A tryptophan sits on a helix of 2-amino-4-hydroxy-6-hydroxymethyldihydropteridine pyrophosphokinase, a folate-pathway enzyme, here from a Saprospiraceae bacterium. Around it lie tyrosines, leucines and acidic side chains, and this patch is the site for an 85-residue helical minibinder. Every structure and binding outcome below is a computational prediction, and none comes from an assay.

The target: MARIVLSLGSNIEPREKHLKKAIAEIADWSESALKVSNMYSTEPVGFRSEKDFLNLAVLFETSCSPAELLAKIHAVESKMGRIRTPGRVEDRIIDMDILFYDDLILNTDELSIPHPRLHERSFVLTPLLDIVPDLVHPILHKTIWELYDECKDLSEVRIVE

The starting binder: MSDREELEELLKEFKKDYQKLPEPEREKFEKFYNYLKRKVEEVFEADPDGKGERAQKIINKIFLALEIGAKNLKEALEEDERRRQ

Co-folded model of the target and the binder:
């Protein structure tokens, strides 16, 4: 049984519905009740979009291996699809990233855990502050709220009601 | 009311509320409070009016963090009340 933290994001309407659908898929993988953060509105990074991203984080426990979890994530992302915009980074209907898998440190061609840039992104750290403020990063040896405080990404993030 | 005054007032109310909790929950929220209080002092020391673009972004991060903390504190207070019954 492993403690998993995922980041979910969508900037393709209906954003909230897409996130809820992804959460329902995650519930099928979980052997515990899900802990789901609030939704946060953030400015898009690295491309243009008609809407800001909605982001959230999910905490759960599973017996899935990292490879199995990644395969399940890819299956959900593929099932939900993509939107292609010429000359820009492709907009996925749903983005799902593994942030933490217990205290595992894993670096393969296909997967890096903890996610290598989570501590640099306000849209990742803000939902994490909501559900796991005291979680200690296994490489950086800092809590989520210490990382939030130190983060130099000043992008505007707001709670969605 | 200025952003500094609003933040200081919100922090004062946060402190009043977490002091109602027993340990170890009280210490958790006290650490959070001390962290945010220090950040408020730092941002207004660097920009006393808080009107620069960079200061405004930092102030908004502090407001957001405090809102998140207050929501978590409310949940902790509700859980503590249930245990007392």

The binder's second helix lies against the target's Trp145, while its third runs past Tyr148 and Leu129. Each mutant is made from, and compared with, the best design so far, called the parent sequence.

## Leu64→Trp

The binder's Leu64, on the third helix, rests against the target's Thr126, Val157 and Ile159. What does a much larger side chain do here? Leu64→Trp is predicted to weaken binding, and the edit is dropped. The mutant has no reliable bound pose, so its contacts are unknown. A hollow that suits leucine may simply be too small for an indole ring.

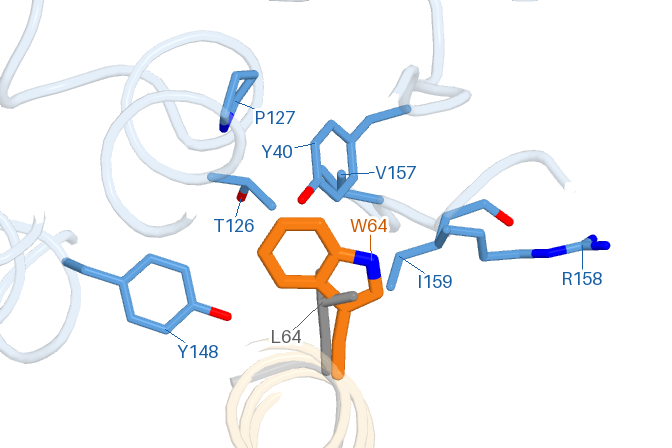
Leu64→Trp, overlaid on the earlier pose near Thr126, Val157 and Ile159, with the old side chain in gray, the new one in orange and target residues in blue. These views use one predicted model apiece and draw its polar contacts as dashes; the text goes by what most predictions agree on, which may be fewer bonds.

## Ala65→Glu

Next door, the binder's Ala65 touches the ring of the target's Tyr148. How does Ala65→Glu fare? It is expected to hurt, and alanine stays. Again the model cannot place the binder with confidence. Glutamate probably brings too much length and charge to a close, greasy contact.

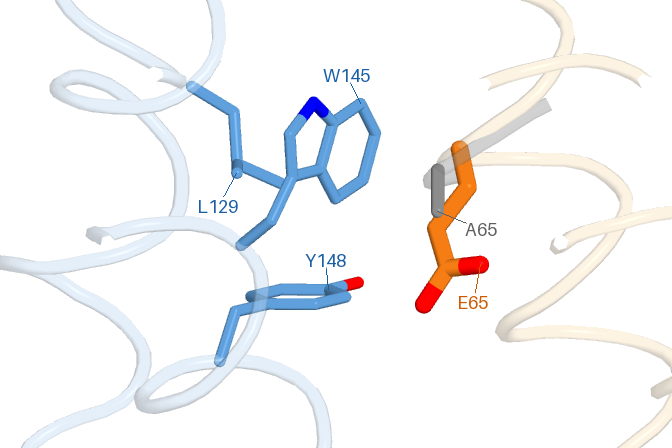
Ala65→Glu beside the target's Leu129, Trp145 and Tyr148.

## Lys61→Gly

The binder's Lys61, also on the third helix, lies against the target's Tyr148. Its backbone hydrogen-bonds to that residue, and its side chain to the backbones of Tyr148 and Cys151. What happens with Lys61→Gly? Predicted affinity falls, so lysine is retained. No trustworthy pose emerges, but glycine cannot replace the side-chain bonds or packing, and it may also loosen the helix.

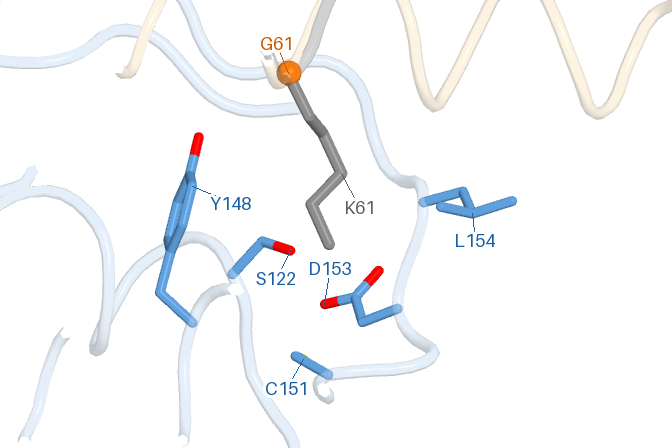
Lys61→Gly, overlaid on the earlier pose near the target's Tyr148, Cys151 and Leu154.

## Ile58→Asp

A turn earlier, the binder's Ile58 leans on Leu154 in a target loop. Does Ile58→Asp make a difference? Predicted binding is about the same, and the parent sequence stands.

Asp58 finds no lasting partner. The binder's Lys61 gains a hydrogen bond to the backbone of the target's Asp149, while its Lys31 leaves Trp145 and its Ala65 leaves Tyr148. The isoleucine seems dispensable, perhaps because the binder's Arg54 and Lys57 also cover Leu154.

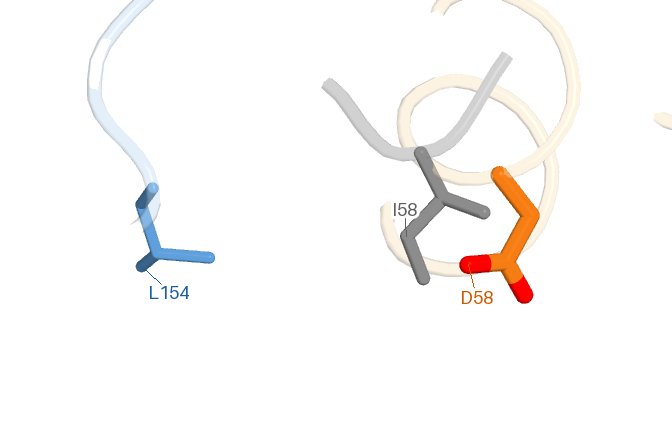
Ile58→Asp next to the target's Leu154.

## Tyr35→Phe

On the second helix, the binder's Tyr35 sits against the target's Trp145 and Glu146. What comes of removing its hydroxyl with Tyr35→Phe? Predicted affinity hardly moves, and the edit is not adopted. Phe35 stays on Trp145 and trades Glu146 for Asp149, which suggests that the hydroxyl adds little in this setting.

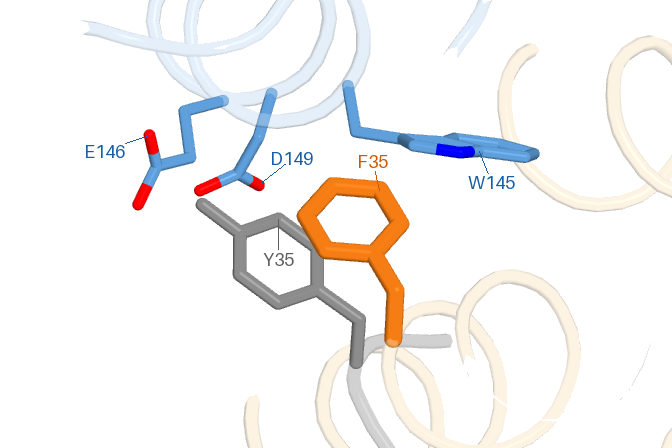
Tyr35→Phe with the target's Trp145, Glu146 and Asp149.

## Asn72→His

Farther along the third helix, the binder's Asn72 only grazes the target's Leu129 and Asp130. What does Asn72→His do? It is predicted to boost binding greatly, and this mutant becomes the parent sequence.

His72 hydrogen-bonds to the backbones of Leu129 and Asp130 and packs against the target's Pro133 and Trp145. The imidazole probably suits this spot because it offers both polar nitrogens and a flat face for packing. Elsewhere, the binder's Asn60 gains a hydrogen bond to Glu156, its Lys31 and Tyr35 come off Trp145, and its Glu67 comes off Ile159.

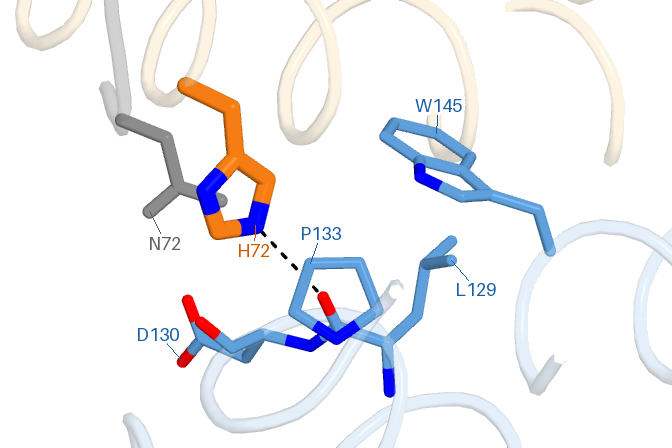
Asn72→His among the target's Leu129, Asp130, Pro133 and Trp145.

## Ile68→Val

One turn from the new histidine, the binder's Ile68 presses on the target's Leu129. How much does one carbon matter in Ile68→Val? The mutant is a far poorer predicted binder, so isoleucine remains.

Val68 still reaches Leu129, although the binder's His72 loses contact with Trp145. The shorter side chain may leave a gap in the interface, but the contacts alone do not explain so large a drop.

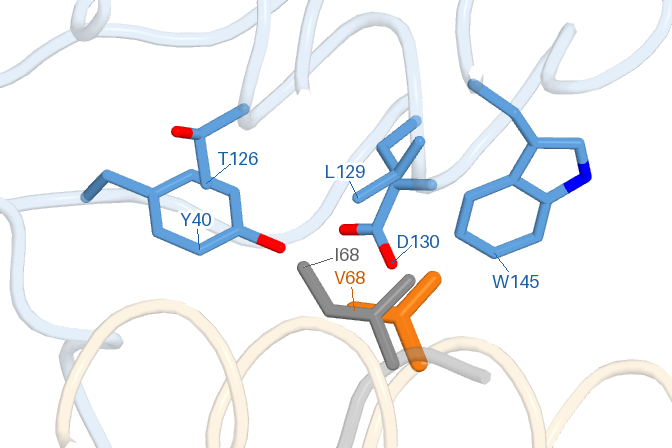
Ile68→Val near the target's Tyr40, Thr126, Leu129 and Asp130.

## Lys28→Pro

The binder's Lys28, early in the second helix, lies against the target's Asp134 and forms a salt bridge with it. What follows from Lys28→Pro? The edit is predicted to diminish binding and is set aside.

Pro28 scarcely reaches Asp134. The binder's Lys39 gains a salt bridge with Asp149, but its Asn60 loses the bond to Glu156 and its His72 slips off Trp145. The missing charge is a likely cause, and proline may also distort the helix.

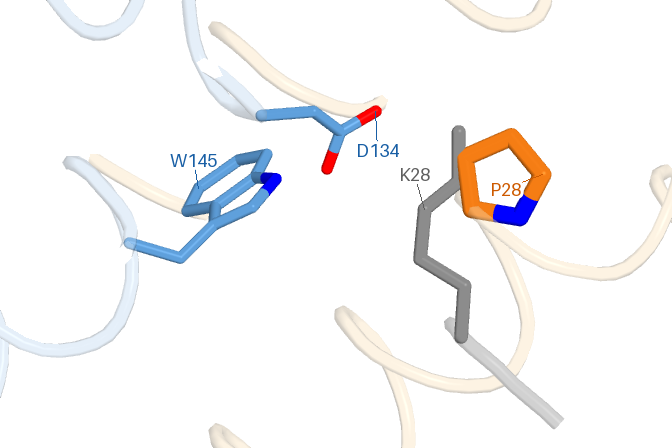
Lys28→Pro near the target's Asp134 and Trp145.

## Phe32→Tyr

A turn along, the binder's Phe32 rests on the target's Trp145. What is the effect of adding a hydroxyl with Phe32→Tyr? Predicted affinity rises, and Tyr32 joins His72 in the parent sequence.

The ring stays on Trp145 and the residue now hydrogen-bonds to both Trp145 and Asp134. Tyrosine appears to add polar contacts while preserving aromatic packing. The gain comes even though the binder's Asn60 lets go of Glu156 and its His72 of Trp145.

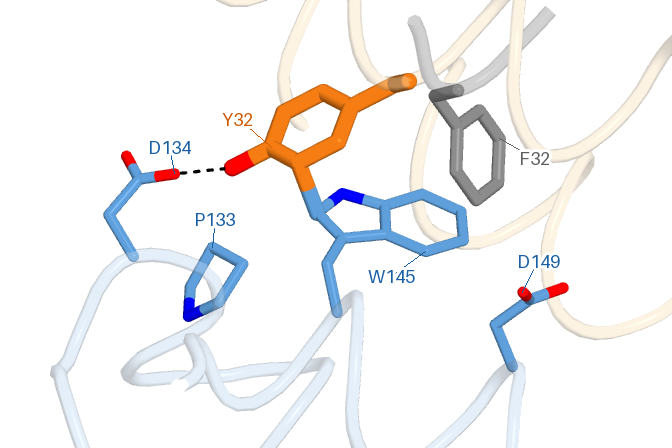
Phe32→Tyr with the target's Pro133, Asp134 and Trp145.

## Tyr32→Asp

The binder's Tyr32 now combines packing on the target's Trp145 with bonds to Trp145 and Asp134. How does the smaller, acidic substitute in Tyr32→Asp compare? It is expected to hurt, and tyrosine is kept.

Asp32 still touches and bonds to Trp145, but the link to Asp134 is gone. It probably covers the indole less well, and it puts a negative charge near another. The binder's His72 shifts from Pro133 toward Asp130 and its Lys39 loses a backbone bond to Asp149, while its Glu67 and Ile68 pick up Ile159 and Tyr40, respectively.

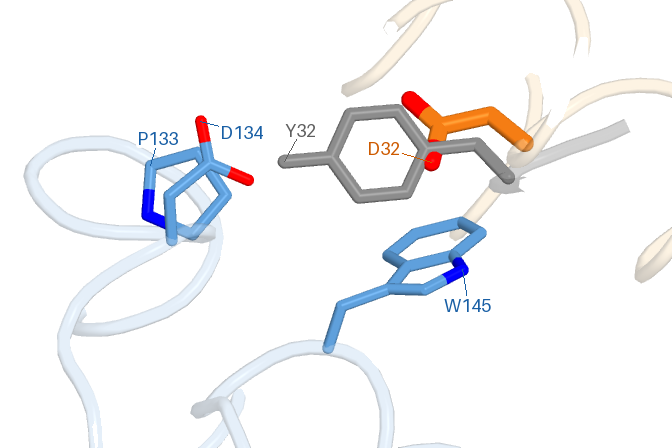
Tyr32→Asp beside the target's Pro133, Asp134 and Trp145.

## Leu36→Tyr

The binder's Leu36, on the second helix, has no consistent contact with the target. What does Leu36→Tyr bring? The mutant is a poorer predicted binder and goes no further.

Tyr36 just brushes the target's Tyr148 and Asp149. Meanwhile the binder's Tyr35 loses its packing and hydrogen bond with Glu146, and its Lys39 loses the bond to Asp149's backbone. The ring seems to disturb its neighbours while adding little itself.

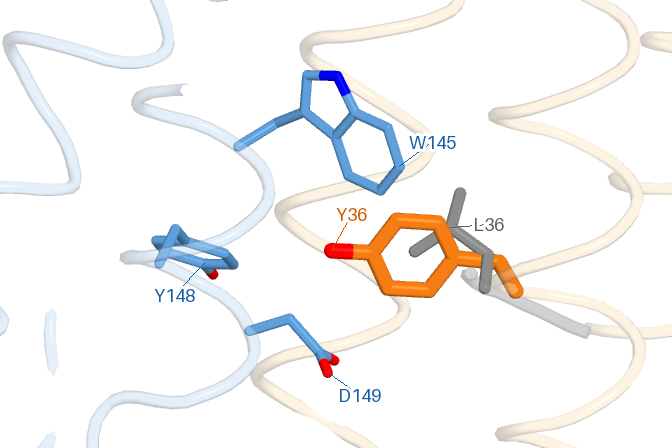
Leu36→Tyr near the target's Trp145, Tyr148 and Asp149.

## Tyr35→Trp

In the current parent sequence, the binder's Tyr35 packs against the target's Glu146 and hydrogen-bonds to it. How does a larger ring do in Tyr35→Trp? It is predicted to weaken binding sharply and is discarded.

Trp35 lies against Trp145 and Asp149 and bonds to the latter. However, the Glu146 contacts disappear, the binder's Lys28 no longer packs on Asp134, and its Lys39 loses the backbone bond to Asp149. The rigid indole may push the second helix out of position.

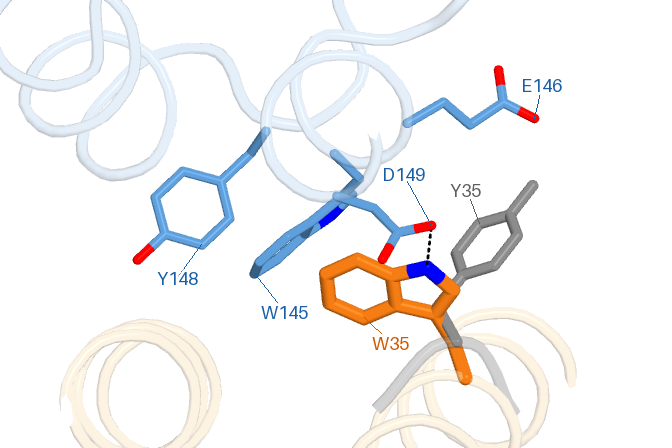
Tyr35→Trp among the target's Trp145, Glu146, Tyr148 and Asp149.

## Leu36→Trp

The binder's Leu36 still stands clear of the target. What happens when Leu36→Trp extends its reach? Predicted affinity falls steeply, and leucine stays.

Trp36 packs against the target's Tyr148 and Asp149 and hydrogen-bonds to Asp149. In exchange, the binder loses Lys28's packing on Asp134, Tyr35's bond to Glu146 and Lys39's bond to the Asp149 backbone. As with tyrosine here, bulk probably displaces more useful contacts than it creates.

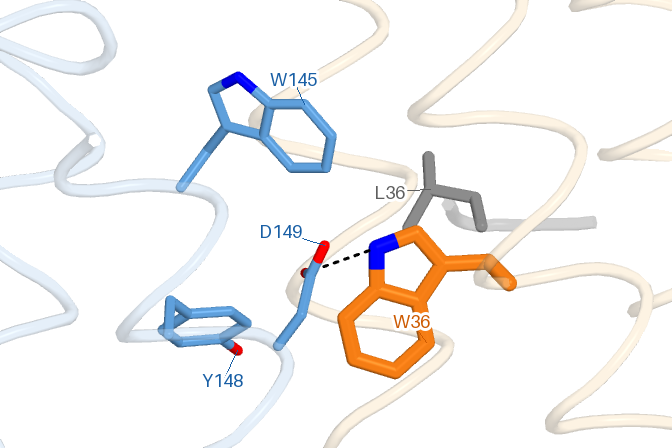
Leu36→Trp near the target's Trp145, Tyr148 and Asp149.

## Tyr35→Met

The binder's Tyr35 retains its packing and hydrogen bond with the target's Glu146. What does swapping the ring for a flexible chain in Tyr35→Met do? It is predicted to strengthen binding, and the edit enters the parent sequence.

Met35 gives up the hydrogen bond but lies across Trp145, Glu146 and Asp149 together. A slim, pliable side chain may follow this helical surface better than any of the aromatic rings tried.

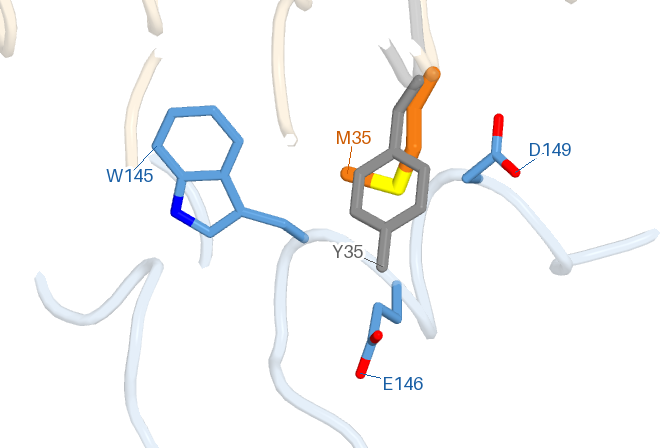
Tyr35→Met with the target's Trp145, Glu146 and Asp149.

## Tyr32→Phe

With Met35 in place, the binder's Tyr32 rests on the target's Trp145 but no longer shows its hydrogen bonds. Does the hydroxyl matter when Tyr32→Phe removes it? The edit is expected to hurt, so tyrosine stays.

Phe32 packs on Trp145 just as Tyr32 does, so the contacts do not explain the difference. The result does agree with the earlier preference for tyrosine here.

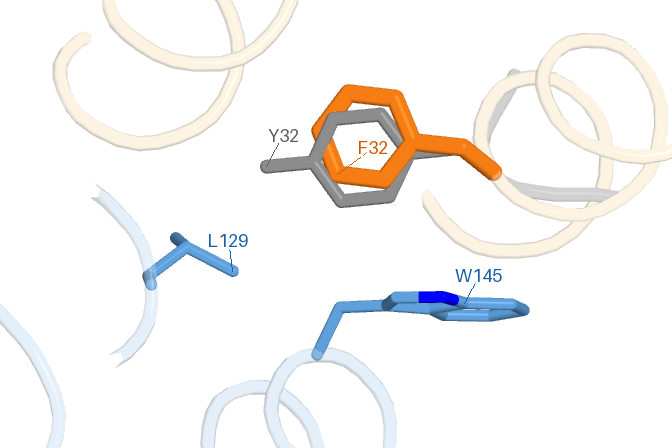
Tyr32→Phe beside the target's Leu129 and Trp145.

## What the target wants

The best design carries Phe32→Tyr, Tyr35→Met and Asn72→His. It is a far better predicted binder than the start, and its interface is modelled with confidence.

Its sequence: MSDREELEELLKEFKKDYQKLPEPEREKFEKYYNMLKRKVEEVFEADPDGKGERAQKIINKIFLALEIGAKHLKEALEEDERRRQ

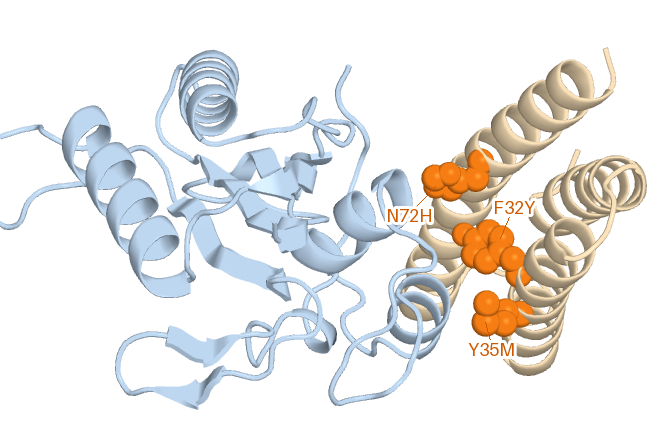
The final complex, with the target in pale blue, the binder in pale orange and the side chains that differ from the start as orange spheres.

On the binder's third helix, the predictions favor histidine at 72, bonding to the backbones of the target's Leu129 and Asp130 and packing on Pro133. They also favor closely fitted side chains: isoleucine at 68 on Leu129, leucine at 64 on Thr126 and Val157, and a small alanine at 65 on Tyr148. Lysine at 61 supplies bonds to the backbones of Tyr148 and Cys151, while position 58 appears tolerant.

On the second helix, they favor tyrosine at 32 and flexible methionine at 35, both against the target's Trp145. Positive side chains meet the surrounding acids, with the binder's Lys28 paired with Asp134, and its Arg38 and Lys39 with Asp149, though of these only Lys28 is tested.

The predictions argue against tryptophan at 35 or 64, large rings at 36, acids at 32 or 65, valine at 68, and the helix-weakening proline at 28 or glycine at 61. A new contact seems to be worth having only when the surrounding interface can accommodate it.